Walking through an antibody Fv against a response regulator, mutant by mutant

The target was a response regulator transcription factor from an Anaerolineae bacterium, possibly one domain of it.

Target sequence: MTDIFIISEYLMFGHGLESLLTEEKELNVVGHEKDFDLALEKIRKLQPDVVVVFGNASDKAYLSIMSILEAKPNTQIIGVSVQDNTCYTYRATRWNALDVSDLVNAIKGDSTVELKYVC

The binder was an antibody Fv, with H: marking its heavy chain and L: its light chain; residues without a prefix belong to the target, and numbering runs sequentially along each chain.

Starting binder sequences: VH: EVQLVESGAEVKKPGSSVKVSCKASGGTLNPLFISWVRQAPGQGLEWMGGIYTTRGFTNYAQKFQGRVTITADRSTSTVYMELSGLRSEDTAVYYCARGKSFLFFFALELWGRGTLVTVSS VL: QSVLTQPPSASGTPGQRVTISCSGSSSNIGGFNVYWYQQLPGTAPKLLIYRNVPGNSGVPDRFSGSKSGTSASLAISGLRSEDEADYYCATFDDELDGFVFGGGTKLTVL

Here is the predicted structure of the unmutated complex.
Amino acid sequence: MTDIFIISEYLMFGHGLESLLTEEKELNVVGHEKDFDLALEKIRKLQPDVVVVFGNASDKAYLSIMSILEAKPNTQIIGVSVQDNTCYTYRATRWNALDVSDLVNAIKGDSTVELKYVC
Amino acid sequence: EVQLVESGAEVKKPGSSVKVSCKASGGTLNPLFISWVRQAPGQGLEWMGGIYTTRGFTNYAQKFQGRVTITADRSTSTVYMELSGLRSEDTAVYYCARGKSFLFFFALELWGRGTLVTVSS
Amino acid sequence: QSVLTQPPSASGTPGQRVTISCSGSSSNIGGFNVYWYQQLPGTAPKLLIYRNVPGNSGVPDRFSGSKSGTSASLAISGLRSEDEADYYCATFDDELDGFVFGGGTKLTVL
């Protein structure tokens, strides 16, 4: 069972995804919010496996992704552009750096991986 | 092959209500968005609202808010549009239309033939 | 009146290229996919273009759509008499929280 949280500035898009996912037995929509701050509060409580964000790719996209990862560090984030079929998948690995060698080691092999997909 | 079959033409008096049906034949309505679009004689197309039939979420154009109600019966694959407080300017052909996908739900790829509603005293 | 403005009419001769404009705003065309519908006399509308691709199989390649900023355009090349119809642009508007059609353009093939 995969828990999915939907953030959609435009409710029509989020409700469309909910309708689609209702037919998928292995997927469970645990929340759907238009307001980003309320969504973060619920993500902290619900700890979803996947967060889907509808919107236009913008300069705020980075801040939104970081805020979601602070609420649930190992969640998969899927950004969906309402202007086209472009989707982005984000995953992060969170770890503590105690000194410079930790950062150097992360750059060499254990760094956070950002994957880009087109829907 | 899926078709949208609308109910027949209606003649209504001012102040009354009309309820038009739209049935999917040869397929299903869910998880797709069903819109209602009207066209007064000699005029353009006007979106009235729509519904996601799976969960019953509705969205109405501001002009029709309070007068339009869109419902669905999933067991019969039928959507209904009810318009109340009818006036002569509500005389129009009323179309139902189905969206292509959840990202393109306003890509209305499948249309009914239309239902003429005439409002006269 | 629609928030999407189209010229009420357009015309051309067979074989020519004609364009139909659709002007909107950042709340609609500027942020969302644009759709074009063809309505032949006495018939239901037909989805012609969504974005820059044909809406249905069977739409000839001579129909194309584009947008720039807050404006969209439908281009019809190799104009034919069967293209004589009404054409509507449409898109989502985030201030109206709904779908909107342009006022329509009557295309006459001379």

The structures and the binding effects described here were all computed; none was measured.

The first mutant carried H:K100G, in CDR-H3. H:Lys100 had no steady contact with the target. Variant H:K100G was annotated, by prediction, as affinity-enhancing, and it became the running best. H:Gly100 touched nothing either, but nearby H:Leu103 now also packed against Phe13 and Phe54. The gain was therefore probably indirect, through a resettled loop.

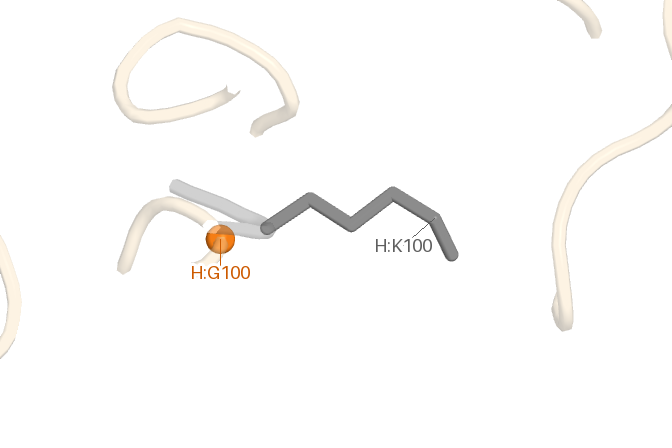
Close-up of H:K100G, with the old side chain in gray and the new one in orange; no target residue is close enough to be drawn. The close-ups each come from a single predicted structure, whose polar contacts are dashed; the text goes by what most predictions agree on, which may be fewer bonds.

On that background came H:F104I + L:R51M + L:D94T. H:Phe104 (CDR-H3) had packed on Asn85 and L:Asp94 (CDR-L3) on Tyr10, while L:Arg51 (CDR-L2) had no steady contact. If tested, this mutant should come out behind the running best, which stayed unchanged. H:Ile104 scarcely reached Asn85, L:Met51 packed on Asp84 and Asn85, and L:Thr94 stayed on Tyr10. The smaller side chain at H:104 may have contributed, but the three replacements were not separated.

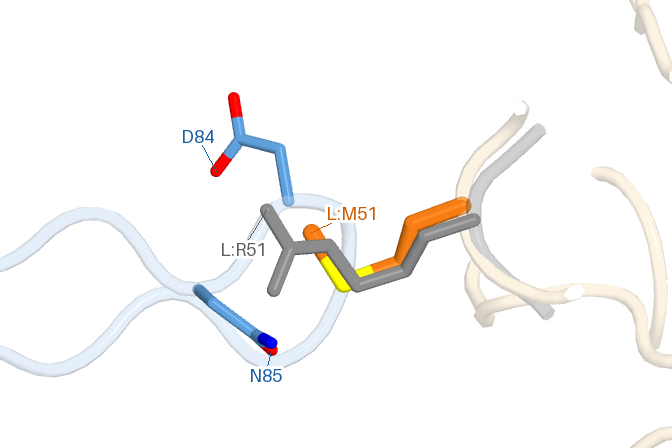
Close-up of L:R51M, with Asp84 and Asn85.

The mutant H:F104D + L:F92M + L:D94E returned to two of those positions. H:Phe104 packed on Asn85, L:Phe92 (CDR-L3) on Met12 and Phe13, and L:Asp94 on Tyr10. According to the prediction, this variant bound the target worse than the running best, and it was set aside. H:Asp104 formed a hydrogen bond to Asn85, but L:Met92 kept only a faint touch on Tyr10. L:Glu94 still packed on Tyr10, now close to Glu9, where like charges may have been unfavorable.

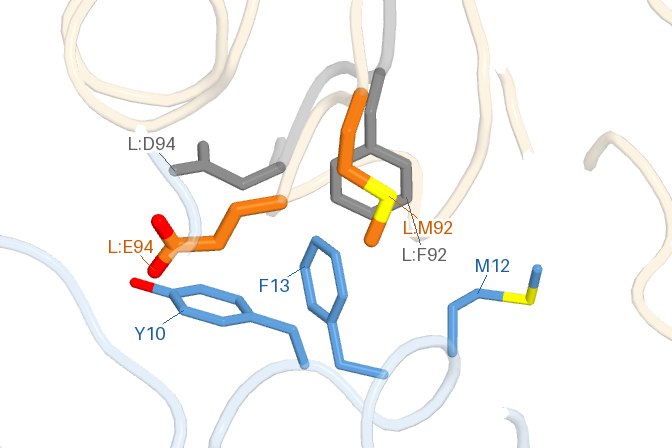
Close-up of L:F92M and L:D94E, with Tyr10, Met12 and Phe13.

H:P31R + H:S101G + L:F32N touched both chains. H:Pro31 (CDR-H1) had packed on Ser19 and Leu20, H:Ser101 (CDR-H3) had grazed Leu20, and L:Phe32 (CDR-L1) had packed on Tyr10, Phe13 and Val82. The variant was annotated, by prediction, as strongly affinity-lowering, so none of it was kept. H:Arg31 gained salt bridges with Glu23 and Glu24, and H:Gly101 had no steady contact. L:Asn32 only brushed Val82 and Gln83; losing that hydrophobic packing may have outweighed the new charge pairs.

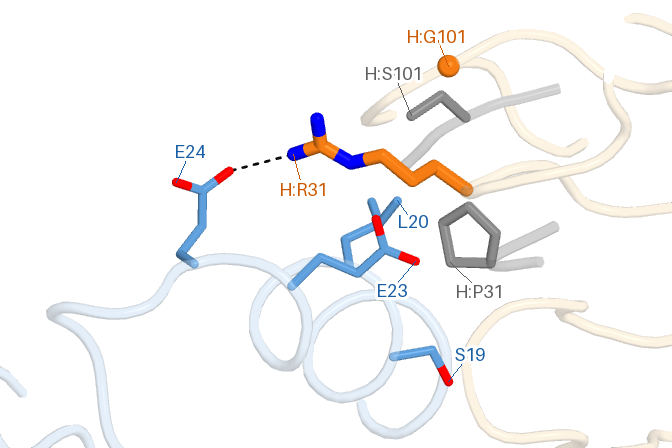
Close-up of H:P31R and H:S101G, with Ser19, Leu20, Glu23 and Glu24.

H:Y52F was a single replacement in CDR-H2. The side chain of H:Tyr52 made a hydrogen bond to the backbone of Met12 and packed on His15, Gly16 and Ser19. If tested, H:Y52F should come out level with the running best, and it was not carried forward. H:Phe52 packed on the same three residues and on Met12. The retained aromatic packing probably made up for the lost hydrogen bond.

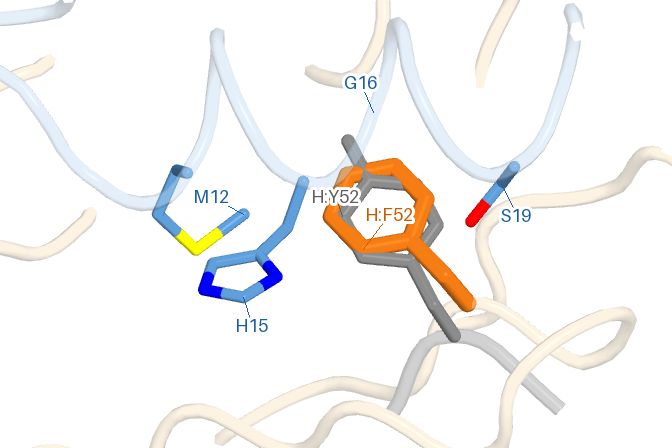
Close-up of H:Y52F, with Met12, His15, Gly16 and Ser19.

L:F92A tested one CDR-L3 position by itself. L:Phe92 packed on Met12 and Phe13. According to the prediction, the L:F92A variant bound the target worse than the running best, which again stood. L:Ala92 had no steady contact, so the likely cause was the loss of a large hydrophobic side chain.

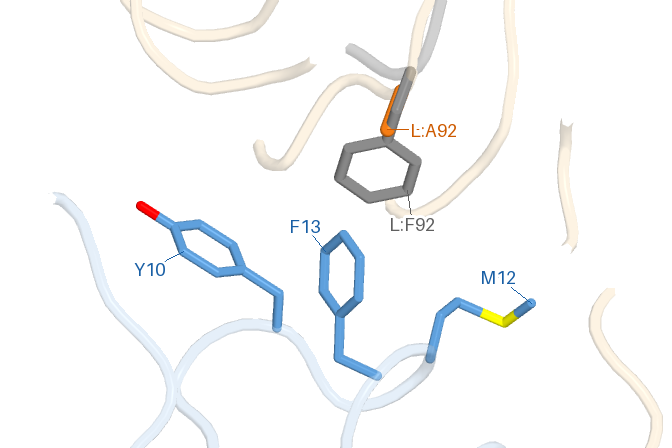
Close-up of L:F92A, with Tyr10, Met12 and Phe13.

The mutant H:F33L + H:F102I + L:G31D followed. H:Phe33 (CDR-H1) packed on Met12, H:Phe102 (CDR-H3) on Leu17, Leu20 and Phe54, and L:Gly31 (CDR-L1) lightly touched Asn56, Val82 and Gln83. The variant was annotated, by prediction, as affinity-preserving, and the running best was retained. H:Leu33 kept Met12, while H:Ile102 lost its steady contacts. New hydrogen bonds ran from L:Asp31 to Gln83, H:Asn30 to Glu23, and H:Thr54 and the backbone of H:Pro31 to Ser19. These may have offset the lost packing.

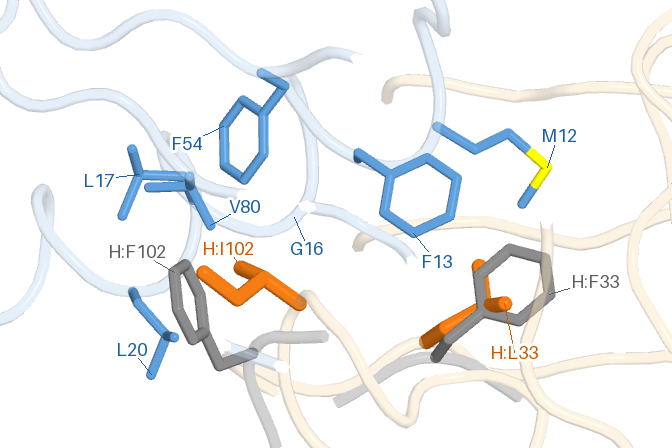
Close-up of H:F102I and H:F33L, with Met12, Phe13, Gly16, Leu17, Leu20, Phe54 and Val80.

H:P31G + H:Y52F + H:F104D combined a new replacement with two seen before. H:Pro31 packed on Ser19 and Leu20, H:Tyr52 had the contacts already described, and H:Phe104 packed on Asn85. If tested, this mutant should come out behind the running best, so it was dropped. H:Phe52 kept its packing, H:Asp104 made a hydrogen bond to Asn85, and H:Gly31 made only weak contacts. Since H:Y52F alone was predicted neutral, the loss more likely came from one or both of the others.

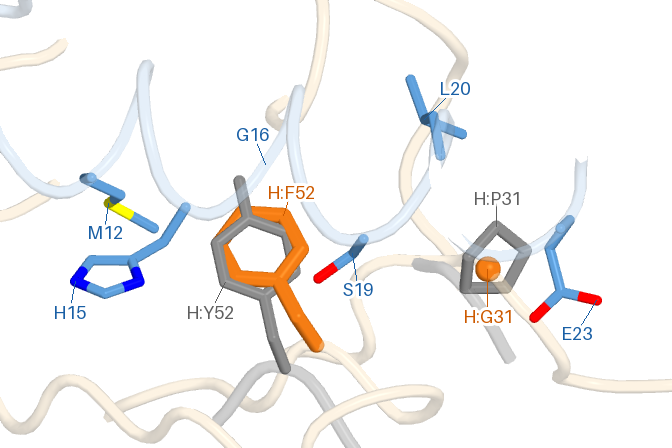
Close-up of H:Y52F and H:P31G, with Met12, His15, Gly16, Ser19, Leu20 and Glu23.

H:Y52H + H:F104L + H:F105D altered three aromatic residues. H:Tyr52 and H:Phe104 had their earlier contacts, and H:Phe105 (CDR-H3) packed on Met12 and Phe13. According to the prediction, this variant bound the target far worse than the running best, and nothing was carried over. The model could not place the new side chains reliably, so no contacts can be read. A negative charge at H:105, where the old residue met hydrophobic ones, is one plausible cause.

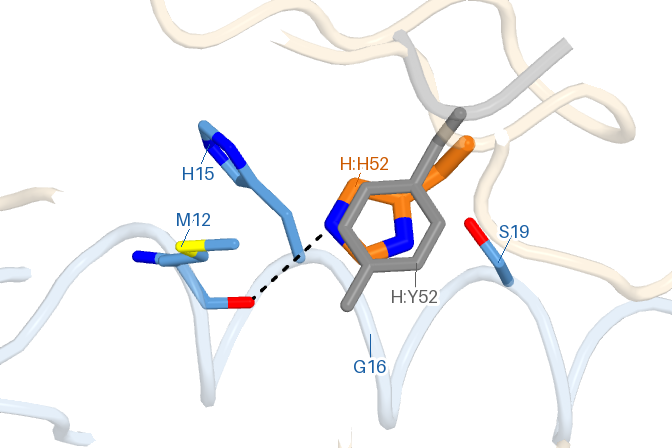
Close-up of H:Y52H, with Met12, His15, Gly16 and Ser19.

H:F102Y + H:F105W + L:F92M kept large or hydrophobic side chains at all three positions. H:Phe102 packed on Leu17, Leu20 and Phe54; H:Phe105 and L:Phe92 both packed on Met12 and Phe13. The variant was annotated, by prediction, as affinity-lowering, leaving the running best in place. H:Tyr102 and H:Trp105 made only light contacts, and L:Met92 kept Phe13 alone. The bulkier tryptophan may have fitted poorly, though its effect was not isolated.

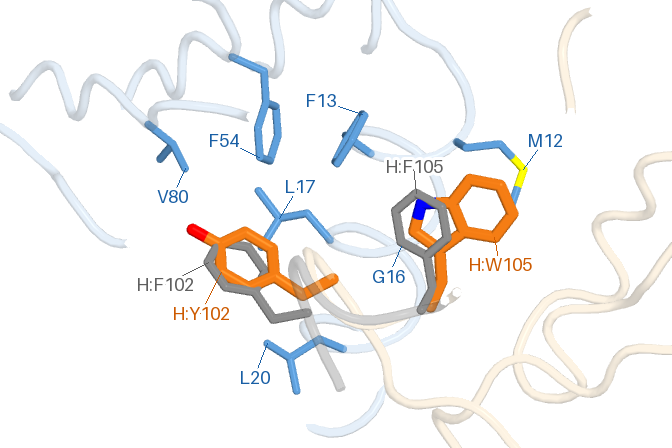
Close-up of H:F102Y and H:F105W, with Met12, Phe13, Gly16, Leu17, Leu20, Phe54 and Val80.

H:Y52R placed a positive charge in CDR-H2. H:Tyr52 still had its hydrogen bond to the Met12 backbone and its packing on His15, Gly16 and Ser19. If tested, H:Y52R should come out far behind the running best, and it was rejected. No dependable position emerged for H:Arg52. A flexible, charged chain probably could not replace the aromatic ring.

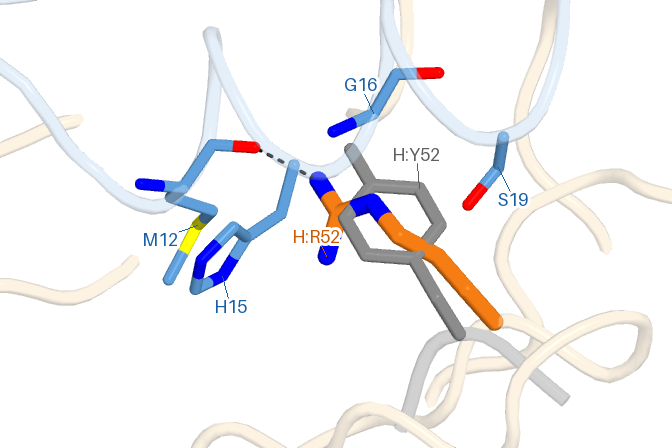
Close-up of H:Y52R, with Met12, His15, Gly16 and Ser19.

H:F105I + L:E95S + L:D97E joined one contact residue to two CDR-L3 positions without steady contacts. H:Phe105 packed on Met12 and Phe13. According to the prediction, this variant bound the target better than the running best, and all three replacements were carried forward. H:Ile105 kept both contacts, L:Ser95 touched nothing, and L:Glu97 came loosely near Lys34. H:Thr54 and the backbone of H:Pro31 gained hydrogen bonds to Ser19. Isoleucine evidently preserved the hydrophobic contact, but the gain cannot be assigned to one replacement.

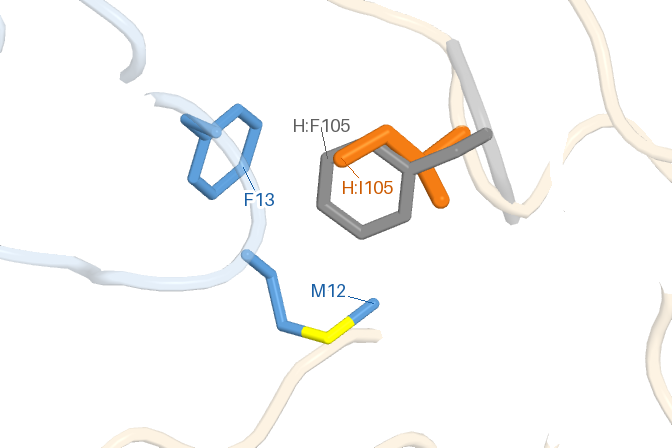
Close-up of H:F105I, with Met12 and Phe13.

H:Y52F + H:L108Y + L:G30H was built on that mutant. H:Tyr52 now packed on His15, Gly16 and Ser19 without the earlier hydrogen bond. H:Leu108 (CDR-H3) had no steady contact, and the backbone of L:Gly30 (CDR-L1) made a hydrogen bond to Gln83. The variant was annotated, by prediction, as affinity-enhancing, and all three replacements joined the running best. H:Phe52 kept the packing, H:Tyr108 touched nothing, and L:His30 kept the backbone hydrogen bond. These unchanged contacts do not explain the gain.

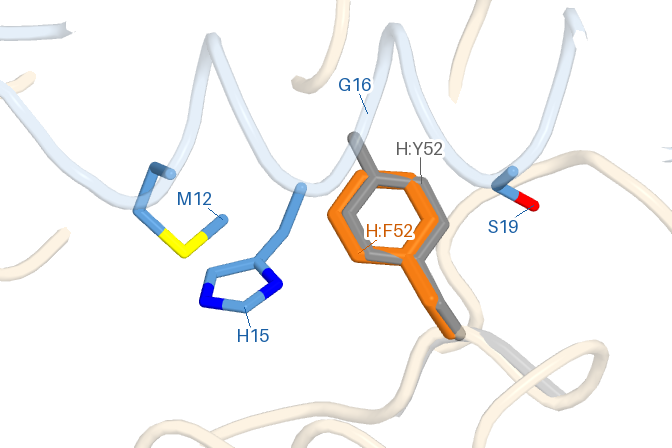
Close-up of H:Y52F, with Met12, His15, Gly16 and Ser19.

H:N30K changed a CDR-H1 residue that only grazed Glu23. If tested, H:N30K should come out level with the running best, and it was not adopted. H:Lys30 made no steady contact, and the hydrogen bonds from H:Pro31 and H:Thr54 to Ser19 disappeared, while H:Phe52 gained packing on Met12. The opposite charge of Glu23 apparently did not hold the lysine in place.

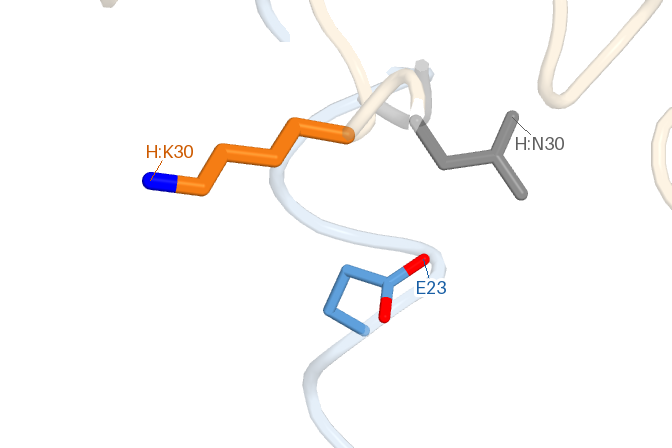
Close-up of H:N30K, with Glu23.

H:N30Q + H:L103Y + L:F32I came next. H:Asn30 grazed Glu23, H:Leu103 (CDR-H3) packed on Phe54, Val80 and Asn85, and L:Phe32 packed on Tyr10, Phe13 and Val82. According to the prediction, this variant bound the target far worse than the running best, which was left as it was. H:Gln30 still grazed Glu23, and H:Tyr103 kept its contacts and added Phe13. L:Ile32 kept only Tyr10, so its smaller, non-aromatic side chain is a suspect, though not an isolated one.

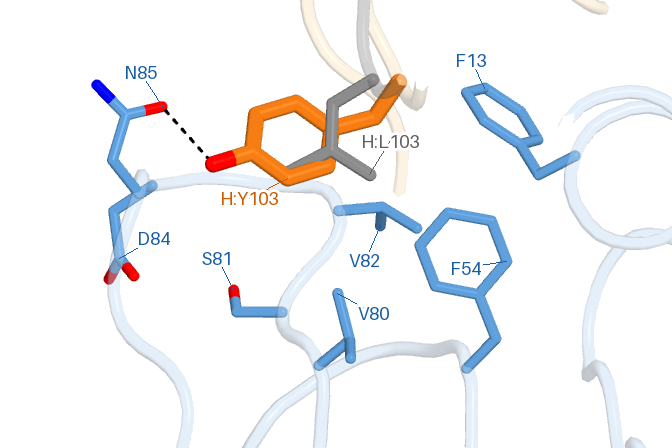
Close-up of H:L103Y, with Phe13, Phe54, Val80, Ser81, Val82, Asp84 and Asn85.

H:F102Q replaced a CDR-H3 residue that packed on Leu20, Phe54 and Val80. The variant was annotated, by prediction, as strongly affinity-lowering, and it was discarded. H:Gln102 kept only Leu20, even as H:Arg74 gained a salt bridge with Glu23. A polar side chain probably suited this hydrophobic patch poorly.

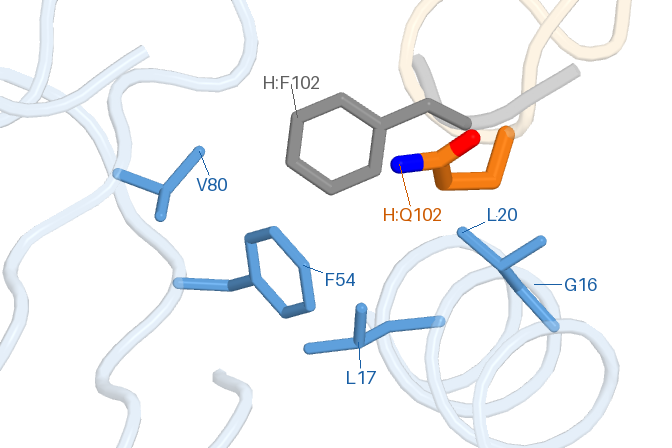
Close-up of H:F102Q, with Gly16, Leu17, Leu20, Phe54 and Val80.

The overall best was therefore the mutant with H:K100G, H:F105I, L:E95S, L:D97E, H:Y52F, H:L108Y and L:G30H. It was predicted to bind far better than the starting design, with moderate confidence in its modelled interface.

Final binder sequences: VH: EVQLVESGAEVKKPGSSVKVSCKASGGTLNPLFISWVRQAPGQGLEWMGGIFTTRGFTNYAQKFQGRVTITADRSTSTVYMELSGLRSEDTAVYYCARGGSFLFIFAYELWGRGTLVTVSS VL: QSVLTQPPSASGTPGQRVTISCSGSSSNIHGFNVYWYQQLPGTAPKLLIYRNVPGNSGVPDRFSGSKSGTSASLAISGLRSEDEADYYCATFDDSLEGFVFGGGTKLTVL

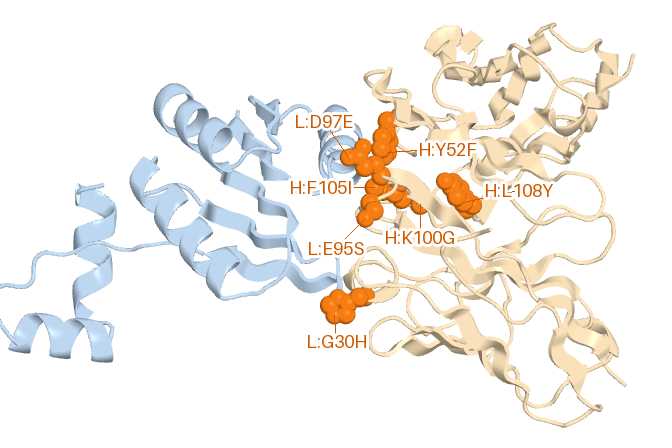
The whole final complex, with the target in pale blue, the binder in pale orange, and the side chains that differ from the start as orange spheres.

For this target, the predictions favor a hydrophobic center with polar contacts around it. At H:52, tyrosine or phenylalanine suits the surface of His15, Gly16 and Ser19; arginine should be avoided, and histidine looked poor in combination. At H:102, phenylalanine is favored over glutamine beside Leu20, Phe54 and Val80; isoleucine was tolerated in one combination. At H:105, isoleucine or phenylalanine fits Met12 and Phe13, while aspartate and tryptophan appeared only in losing combinations.

On the light chain, L:Phe92 is worth keeping, since alanine alone was predicted to weaken binding. L:Phe32 also looks valuable near Tyr10, Phe13 and Val82, although its replacements were never tried alone. The same caution applies to H:Phe104 beside Asn85 and H:Pro31 beside Ser19 and Leu20. H:Arg55, which pairs with Glu18, was never varied. Added charge near Glu23 brought no predicted gain: H:N30K was neutral, and H:P31R sat in a losing combination. Finally, H:K100G shows that a residue without target contacts can still matter.